Side-chain requirements for an antibody Fv against a bacterial methylated-DNA--[protein]-cysteine S-methyltransferase

The site considered here, on a bacterial methylated-DNA--[protein]-cysteine S-methyltransferase, poses a problem of mixed chemistry. Its helices and loops set aromatic and aliphatic side chains among acids, amides and lysines. A binder must cover nonpolar surface while compensating any polar group that it deprives of water.

Target sequence: MNNQEKIWQIVYQIPKGKVASYGQIATLADLPGYARYVGYTMKSLPSDTKLPWHRVVNSQGKISLPRGSVQYQTQKLELEKEGIIFVNEKFSMPKFQWHAS

Starting Fv: VH: QVQLVQSGAEVKKPGASVKVSCKGSGYNIALYDMHWVRQAPGQRLEWIGEITPLVGKAKYNQKFKGRVTLTVDISASTAYMELSSLRSEDTAVYYCARANKNSKSQEFLSIWGQGTLVTVSS VL: DVVMTQSPLSLPVTPGEPASISCRSSQSLLNSNGDNLLNWYLQKPGQSPQLLIYGGSYRASGVPDRFSGSGSGTDFTLKISRVEAEDVGVYYCMQTLQLPWTFGQGTKVEIK

All structures and outcomes described here come from computation, and none has been measured. Binder residues are marked HC (heavy chain) or LC (light chain), and unmarked residues belong to the target. Numbering is sequential along each chain. Each mutant is built on and compared with the reference, the best design so far, which is initially the starting Fv.

1. The first mutant has leucine in place of HC Tyr32, a CDR-H1 residue that lies against Pro46, Asp48 and Thr49 in a target loop and hydrogen-bonds to Asp48. It is a far poorer predicted binder. No reliable binding mode emerges, plausibly because leucine supplies neither the broad ring nor the hydroxyl.

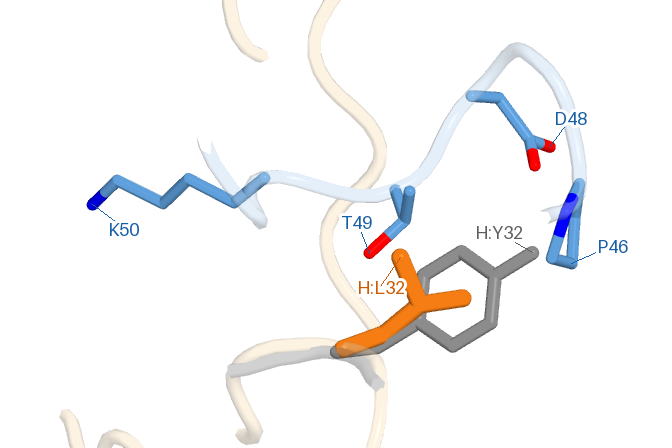
Leucine in place of HC Tyr32, overlaid on the reference pose near Pro46, Asp48 and Thr49, with the old side chain gray, the new one orange and target residues blue. Dashes in these pictures mark polar contacts in a single prediction; the text follows the consensus of the predictions, so the two can differ.

2. Tryptophan stands in place of both HC Thr52, which touches Tyr12, and LC Asn33, which grazes Lys81, with histidine in place of HC Asn100, a hydrogen-bond partner of Asp48. The set is predicted to weaken binding. HC Trp52 adds contact with Leu51 and LC Trp33 rests on Lys81, but HC His100 meets Asp48 without a hydrogen bond. That loss may outweigh the added packing.

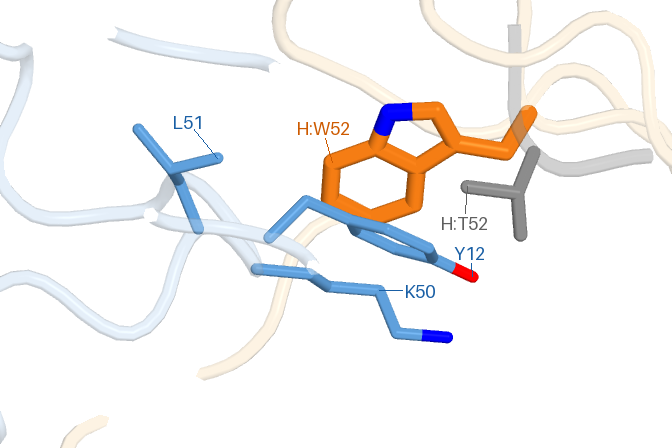
Tryptophan in place of HC Thr52, with Tyr12, Lys50 and Leu51.

3. CDR-H3 receives serine in place of HC Asn100, valine in place of HC Asn102 and aspartate in place of HC Ser105. Of the old residues, only HC Asn100 steadily touches the target, at Asp48. The modelled interface improves, and this mutant becomes the reference. HC Ser100 keeps the hydrogen bond, the other two make no lasting contact, and HC Ser103 loses a backbone hydrogen bond to Lys81. These contacts do not explain the gain.

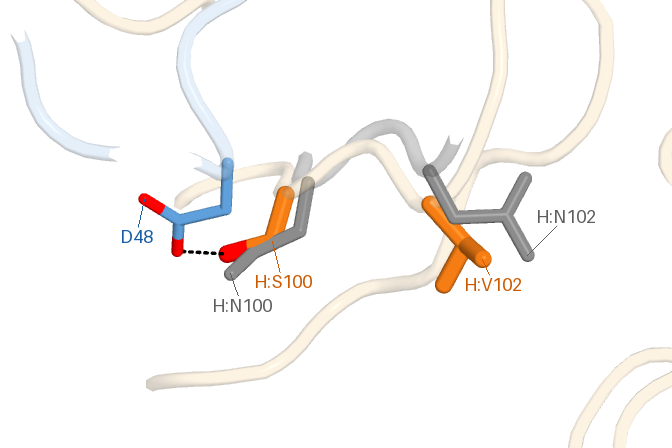
Serine in place of HC Asn100 and valine in place of HC Asn102, with Asp48.

4. This mutant has valine in place of HC Asn28, which touches Trp8, and arginine in place of HC Val55, which touches Tyr12. It also has tryptophan in place of HC Leu31, which sits among Trp8, Leu45 and Pro46. The combination is computed to be strongly unfavorable. Yet the old contacts persist, HC Trp31 adds Leu51 and a backbone hydrogen bond with Lys50, and HC Leu54 packs more widely. The contacts leave the penalty unexplained.

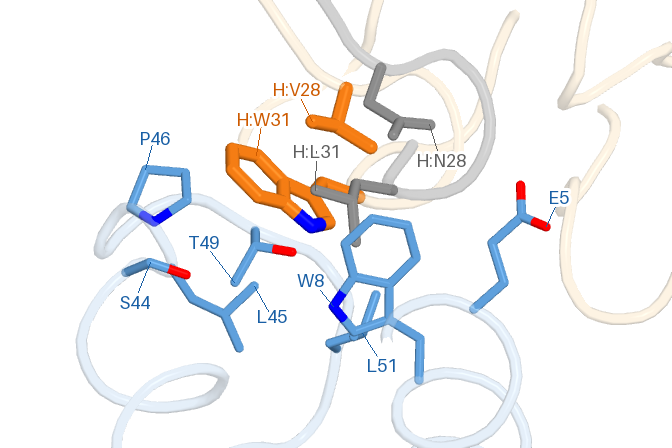
Tryptophan in place of HC Leu31 and valine in place of HC Asn28, with Trp8, Leu45, Pro46 and Leu51.

5. A single swap puts leucine in place of HC Ala30, which rests on Trp8. The result is a better predicted binder and is carried forward. Leucine spans Glu5 and Trp8, HC Leu54 gains packing against Gln9 and Tyr12, and HC Lys104 gains a backbone hydrogen bond to Glu78. The longer nonpolar side chain probably covers this helix face more completely.

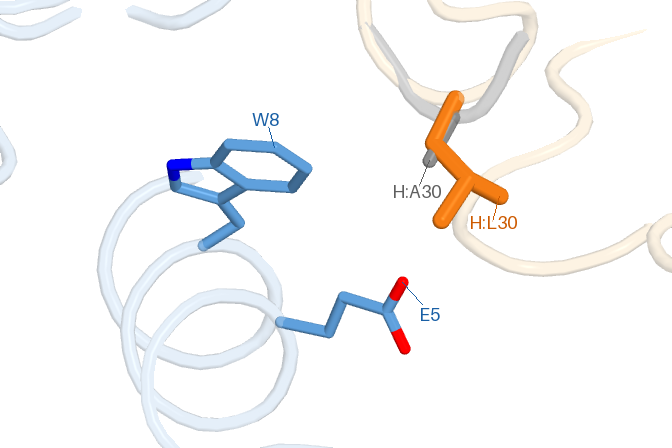
Leucine in place of HC Ala30, with Glu5 and Trp8.

6. The swaps are tryptophan in place of HC Asn28, threonine in place of HC Leu54 and alanine in place of HC Ser100. The first position touches Trp8, the second covers Trp8, Gln9 and Tyr12, and the third hydrogen-bonds to Asp48. The modelled interface deteriorates sharply, and the Fv cannot be placed with confidence. Lost nonpolar surface, a missing hydroxyl and new bulk beside Trp8 could each contribute.

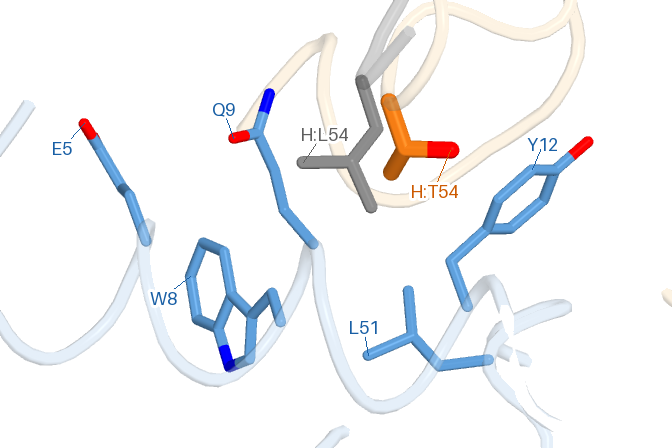
Threonine in place of HC Leu54, overlaid on the reference pose near Trp8, Gln9 and Tyr12.

7. CDR-H2 takes valine in place of HC Thr52 and leucine in place of HC Val55, both against Tyr12. Glycine goes in place of HC Lys104, which lies along Trp53, His54 and Glu78 and hydrogen-bonds to the backbone of Thr49 and Leu51. Together they are predicted to strengthen binding, and all three enter the reference. HC Val52 stays on Tyr12, HC Leu55 extends to Gln9 and Gln13, and HC Gly104 retains only a backbone hydrogen bond to Glu78. New hydrogen bonds join HC Asp33 to Tyr12 and HC Ser103 to Glu78. Fuller coverage of the helix may be responsible, although no swap is tested alone.

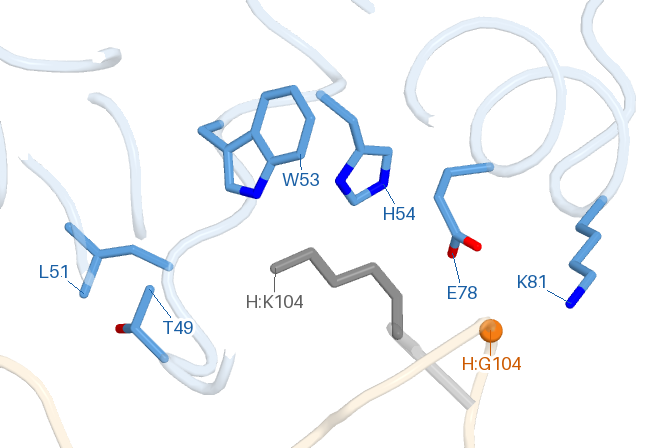
Glycine in place of HC Lys104, with Thr49, Leu51, Trp53, His54 and Glu78.

8. Threonine in place of HC Leu30 alters the contact with Glu5 and Trp8, and lysine in place of HC Tyr32 alters that with Pro46, Asp48 and Thr49. Serine also goes in place of HC Gly104, whose backbone bonds to Glu78. Predicted binding is much weaker, with no dependable model of the complex. Removal of the tyrosine is a likely contributor, as in mutant 1, even though lysine could in principle pair with Asp48.

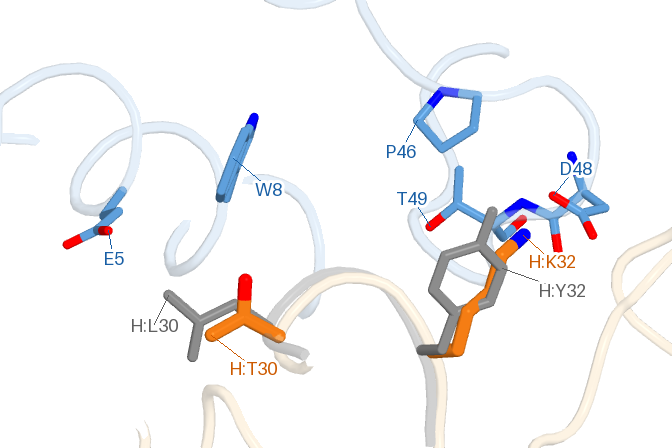
Lysine in place of HC Tyr32 and threonine in place of HC Leu30, overlaid on the reference pose near Glu5, Trp8, Pro46 and Asp48.

9. Aspartate in place of HC Leu30, over Glu5 and Trp8, is the only change. It is computed to be unfavorable. Aspartate still touches Trp8 but brings its negative charge close to Glu5, while HC Leu31 and HC Leu54 lose Leu51 and the latter also leaves Tyr12. Repulsion between the carboxylates probably loosens the neighboring packing.

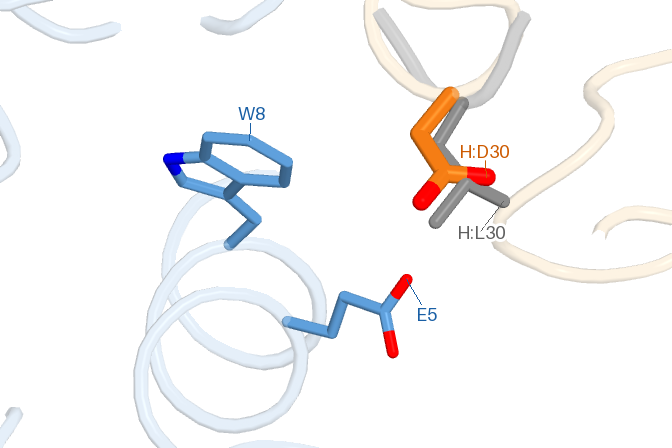
Aspartate in place of HC Leu30, with Glu5 and Trp8.

10. This mutant has threonine in place of HC Leu31 and tryptophan in place of both HC Val52 and HC Leu54. The valine touches Tyr12, and the contacts of both leucines include Trp8 and Leu51. It is a much poorer predicted binder. HC Thr31 gives up Leu45 and Leu51, HC Trp54 gives up Trp8 and Leu51, and HC Trp52 remains on Tyr12. A new salt bridge from HC Glu50 to Lys50 apparently cannot make up for the disrupted nonpolar cluster.

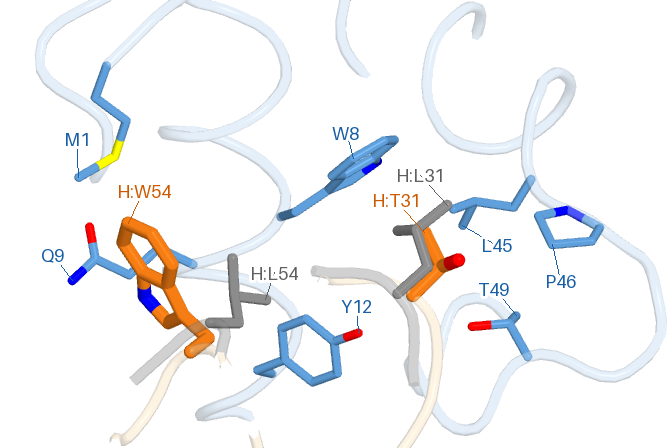
Threonine in place of HC Leu31 and tryptophan in place of HC Leu54, with Trp8, Gln9, Tyr12, Leu45 and Pro46.

11. Valine goes in place of HC Leu30, on Glu5 and Trp8. With it come asparagine in place of HC Ser103, which hydrogen-bonds to Glu78 and Lys81, and glutamate in place of LC Asn33, which bonds to the Lys81 backbone. The modelled interface deteriorates. Valine reaches only Trp8, HC Asn103 has just a backbone hydrogen bond to Lys81, and LC Glu33 merely leans on that lysine. Shorter reach and lost hydrogen bonds may share the cost.

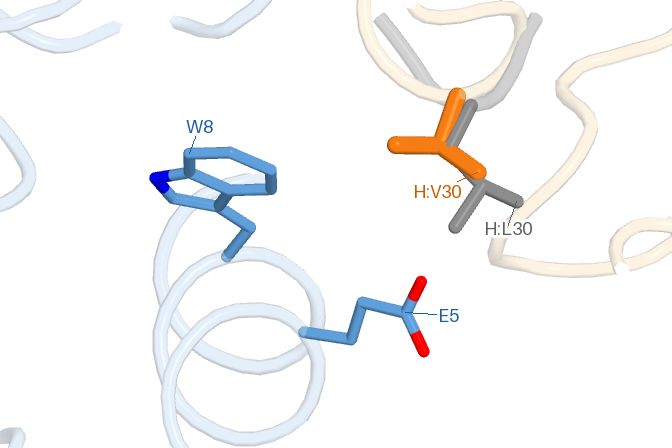
Valine in place of HC Leu30, with Glu5 and Trp8.

12. Isoleucine is put in place of HC Asp105, which in the current reference forms a salt bridge with Lys16. The swap is predicted to weaken binding. Isoleucine finds no steady partner, and packing on Leu51 and Gln13 lapses elsewhere. The charge pair, absent when the aspartate first appeared, now seems to help seat the Fv.

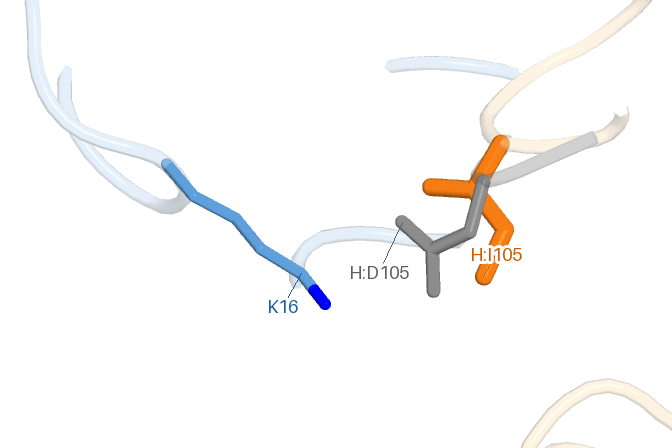
Isoleucine in place of HC Asp105, with Lys16.

13. Phenylalanine in place of HC Val52, on Tyr12, accompanies tyrosine in place of HC Ser103 and lysine in place of HC Gly104, both hydrogen-bonded to Glu78. A poorer predicted binder results. HC Phe52 touches Lys50 instead of Tyr12, and HC Tyr103 lies against Glu78 without the serine's hydrogen bonds. HC Lys104 bonds to the Lys81 backbone but approaches Lys16. Both the lost bonds and repulsion between the lysines are plausible causes.

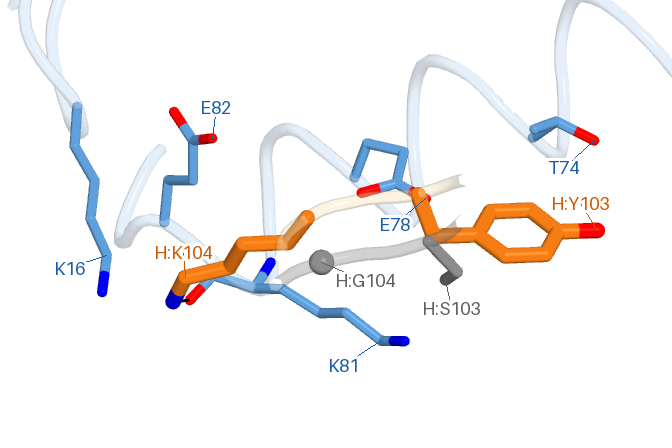
Tyrosine in place of HC Ser103 and lysine in place of HC Gly104, with Lys16, Glu78, Lys81 and Glu82.

14. Serine in place of HC Arg98 and lysine in place of HC Glu107 change residues that form salt bridges with Asp48 and Lys50, respectively. Leucine goes in place of HC Lys101, which touches Lys50 and pairs with the Asp48 backbone. The set is computed to be highly unfavorable and yields no trustworthy bound structure. The likeliest reason is the removal of both charge pairs, with a positive charge now set where it would face Lys50.

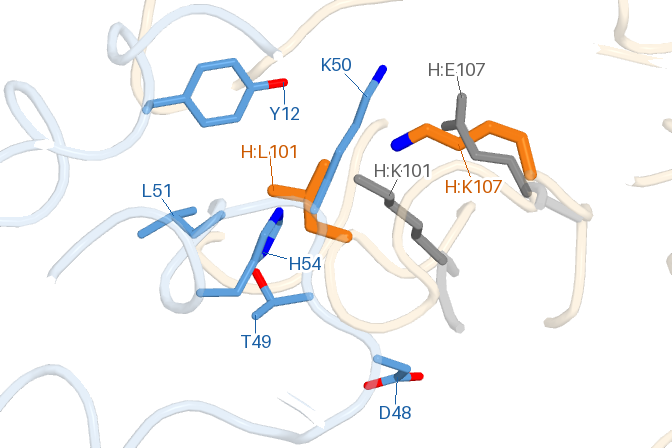
Leucine in place of HC Lys101 and lysine in place of HC Glu107, overlaid on the reference pose near Asp48, Thr49 and Lys50.

15. Leucine in place of HC Tyr32 is now examined in the current reference, where the tyrosine still engages Pro46, Asp48 and Thr49. The mutant is a poorer predicted binder. Leucine touches Asp48 and Thr49 but loses Pro46 and the hydrogen bond, and packing on Trp8 and Leu51 thins. The penalty is milder than in mutant 1, perhaps because the swaps adopted since then help hold the Fv in position.

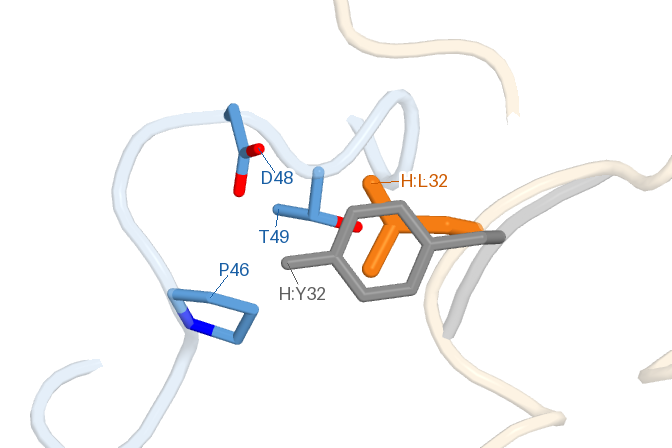
Leucine in place of HC Tyr32, with Pro46, Asp48 and Thr49.

16. CDR-H1 takes glycine in place of HC Asn28, on Trp8, and threonine in place of HC Tyr32, on the Asp48 loop. It also takes lysine in place of HC Asp33, which bonds to Tyr12 and pairs with Lys50. The modelled interface deteriorates severely, leaving the binding mode uncertain. Charge reversal beside Lys50 probably compounds the loss of the aromatic ring.

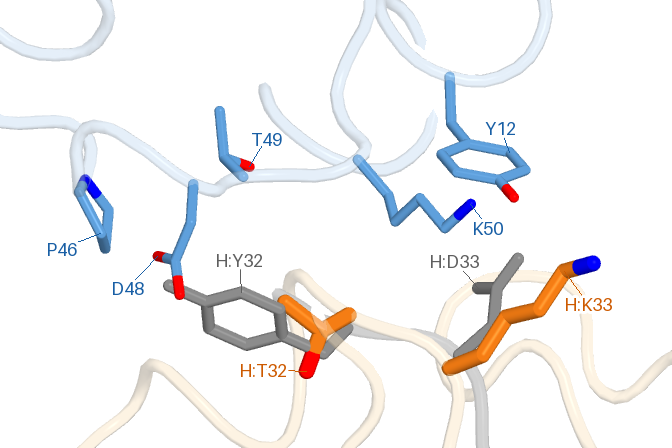
Threonine in place of HC Tyr32 and lysine in place of HC Asp33, overlaid on the reference pose near Tyr12, Pro46, Asp48 and Lys50.

17. The swaps are leucine in place of HC Lys101, lysine in place of HC Gly104 and alanine in place of HC Asp105. The first position meets Asp48 and Lys50 near the like charge of Arg55, the second bonds to Glu78, and the third pairs with Lys16. They are predicted to weaken binding. HC Leu101 keeps the Asp48 and Lys50 contacts, and HC Lys104 reaches Trp53, His54 and the backbone of Thr49 and Leu51. However, the Lys16 salt bridge and the CDR-H3 hydrogen bonds to Glu78 and Lys81 disappear, which probably outweighs any relief near Arg55.

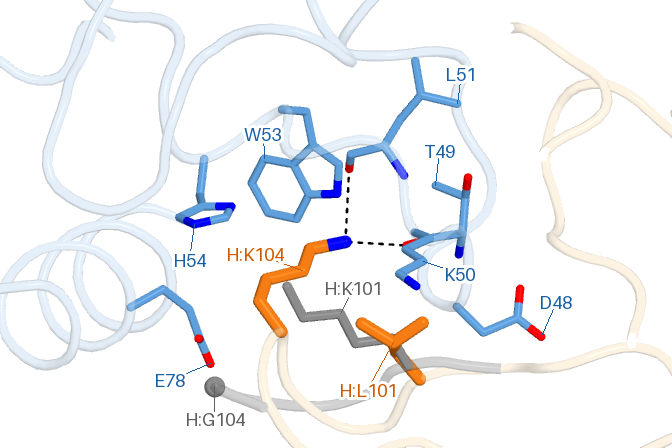
Leucine in place of HC Lys101 and lysine in place of HC Gly104, with Asp48, Lys50, Trp53, His54 and Glu78.

The best design of the series is mutant 7, a far better predicted binder than the starting Fv, with a confidently modelled interface. It differs from the start by HC Leu30, HC Val52, HC Leu55, HC Ser100, HC Val102, HC Gly104 and HC Asp105.

Its sequence: VH: QVQLVQSGAEVKKPGASVKVSCKGSGYNILLYDMHWVRQAPGQRLEWIGEIVPLLGKAKYNQKFKGRVTLTVDISASTAYMELSSLRSEDTAVYYCARASKVSGDQEFLSIWGQGTLVTVSS VL: DVVMTQSPLSLPVTPGEPASISCRSSQSLLNSNGDNLLNWYLQKPGQSPQLLIYGGSYRASGVPDRFSGSGSGTDFTLKISRVEAEDVGVYYCMQTLQLPWTFGQGTKVEIK

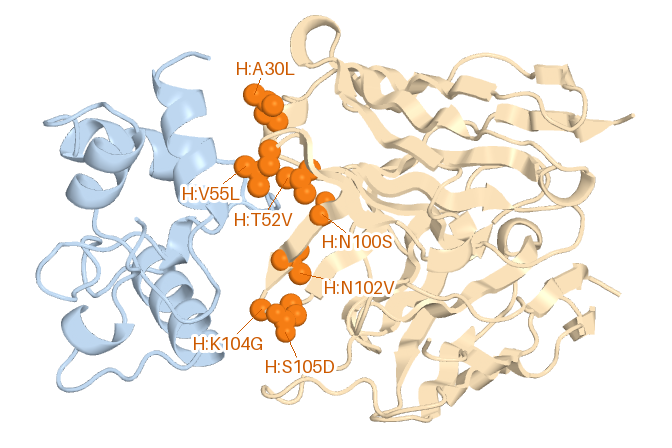
The whole final complex, with the target pale blue, the binder pale orange and side chains that differ from the start as orange spheres.

The predictions favor an interface carried almost wholly by the heavy chain. Along the helix bearing Trp8 and Tyr12, they favor medium-sized aliphatic side chains: HC Leu30, HC Leu31, HC Val52, HC Leu54 and HC Leu55. At the loop bearing Asp48 and Lys50, they favor the ring and hydroxyl of HC Tyr32 together with complementary polar groups, namely HC Arg98 and HC Ser100 for Asp48, and HC Asp33 and HC Glu107 for Lys50. Toward Glu78 they favor the small HC Ser103 and HC Gly104, followed by the acid of HC Asp105 for Lys16.

Single swaps support the preferences for HC Leu30, HC Tyr32 and HC Asp105, whereas the others are inferred from combinations. With that caution, the predictions argue against an acid beside Glu5, a lysine facing Lys50 or Lys16, loss of the tyrosine on the Asp48 loop, and large aromatic rings at the aliphatic positions, even where a ring adds contacts.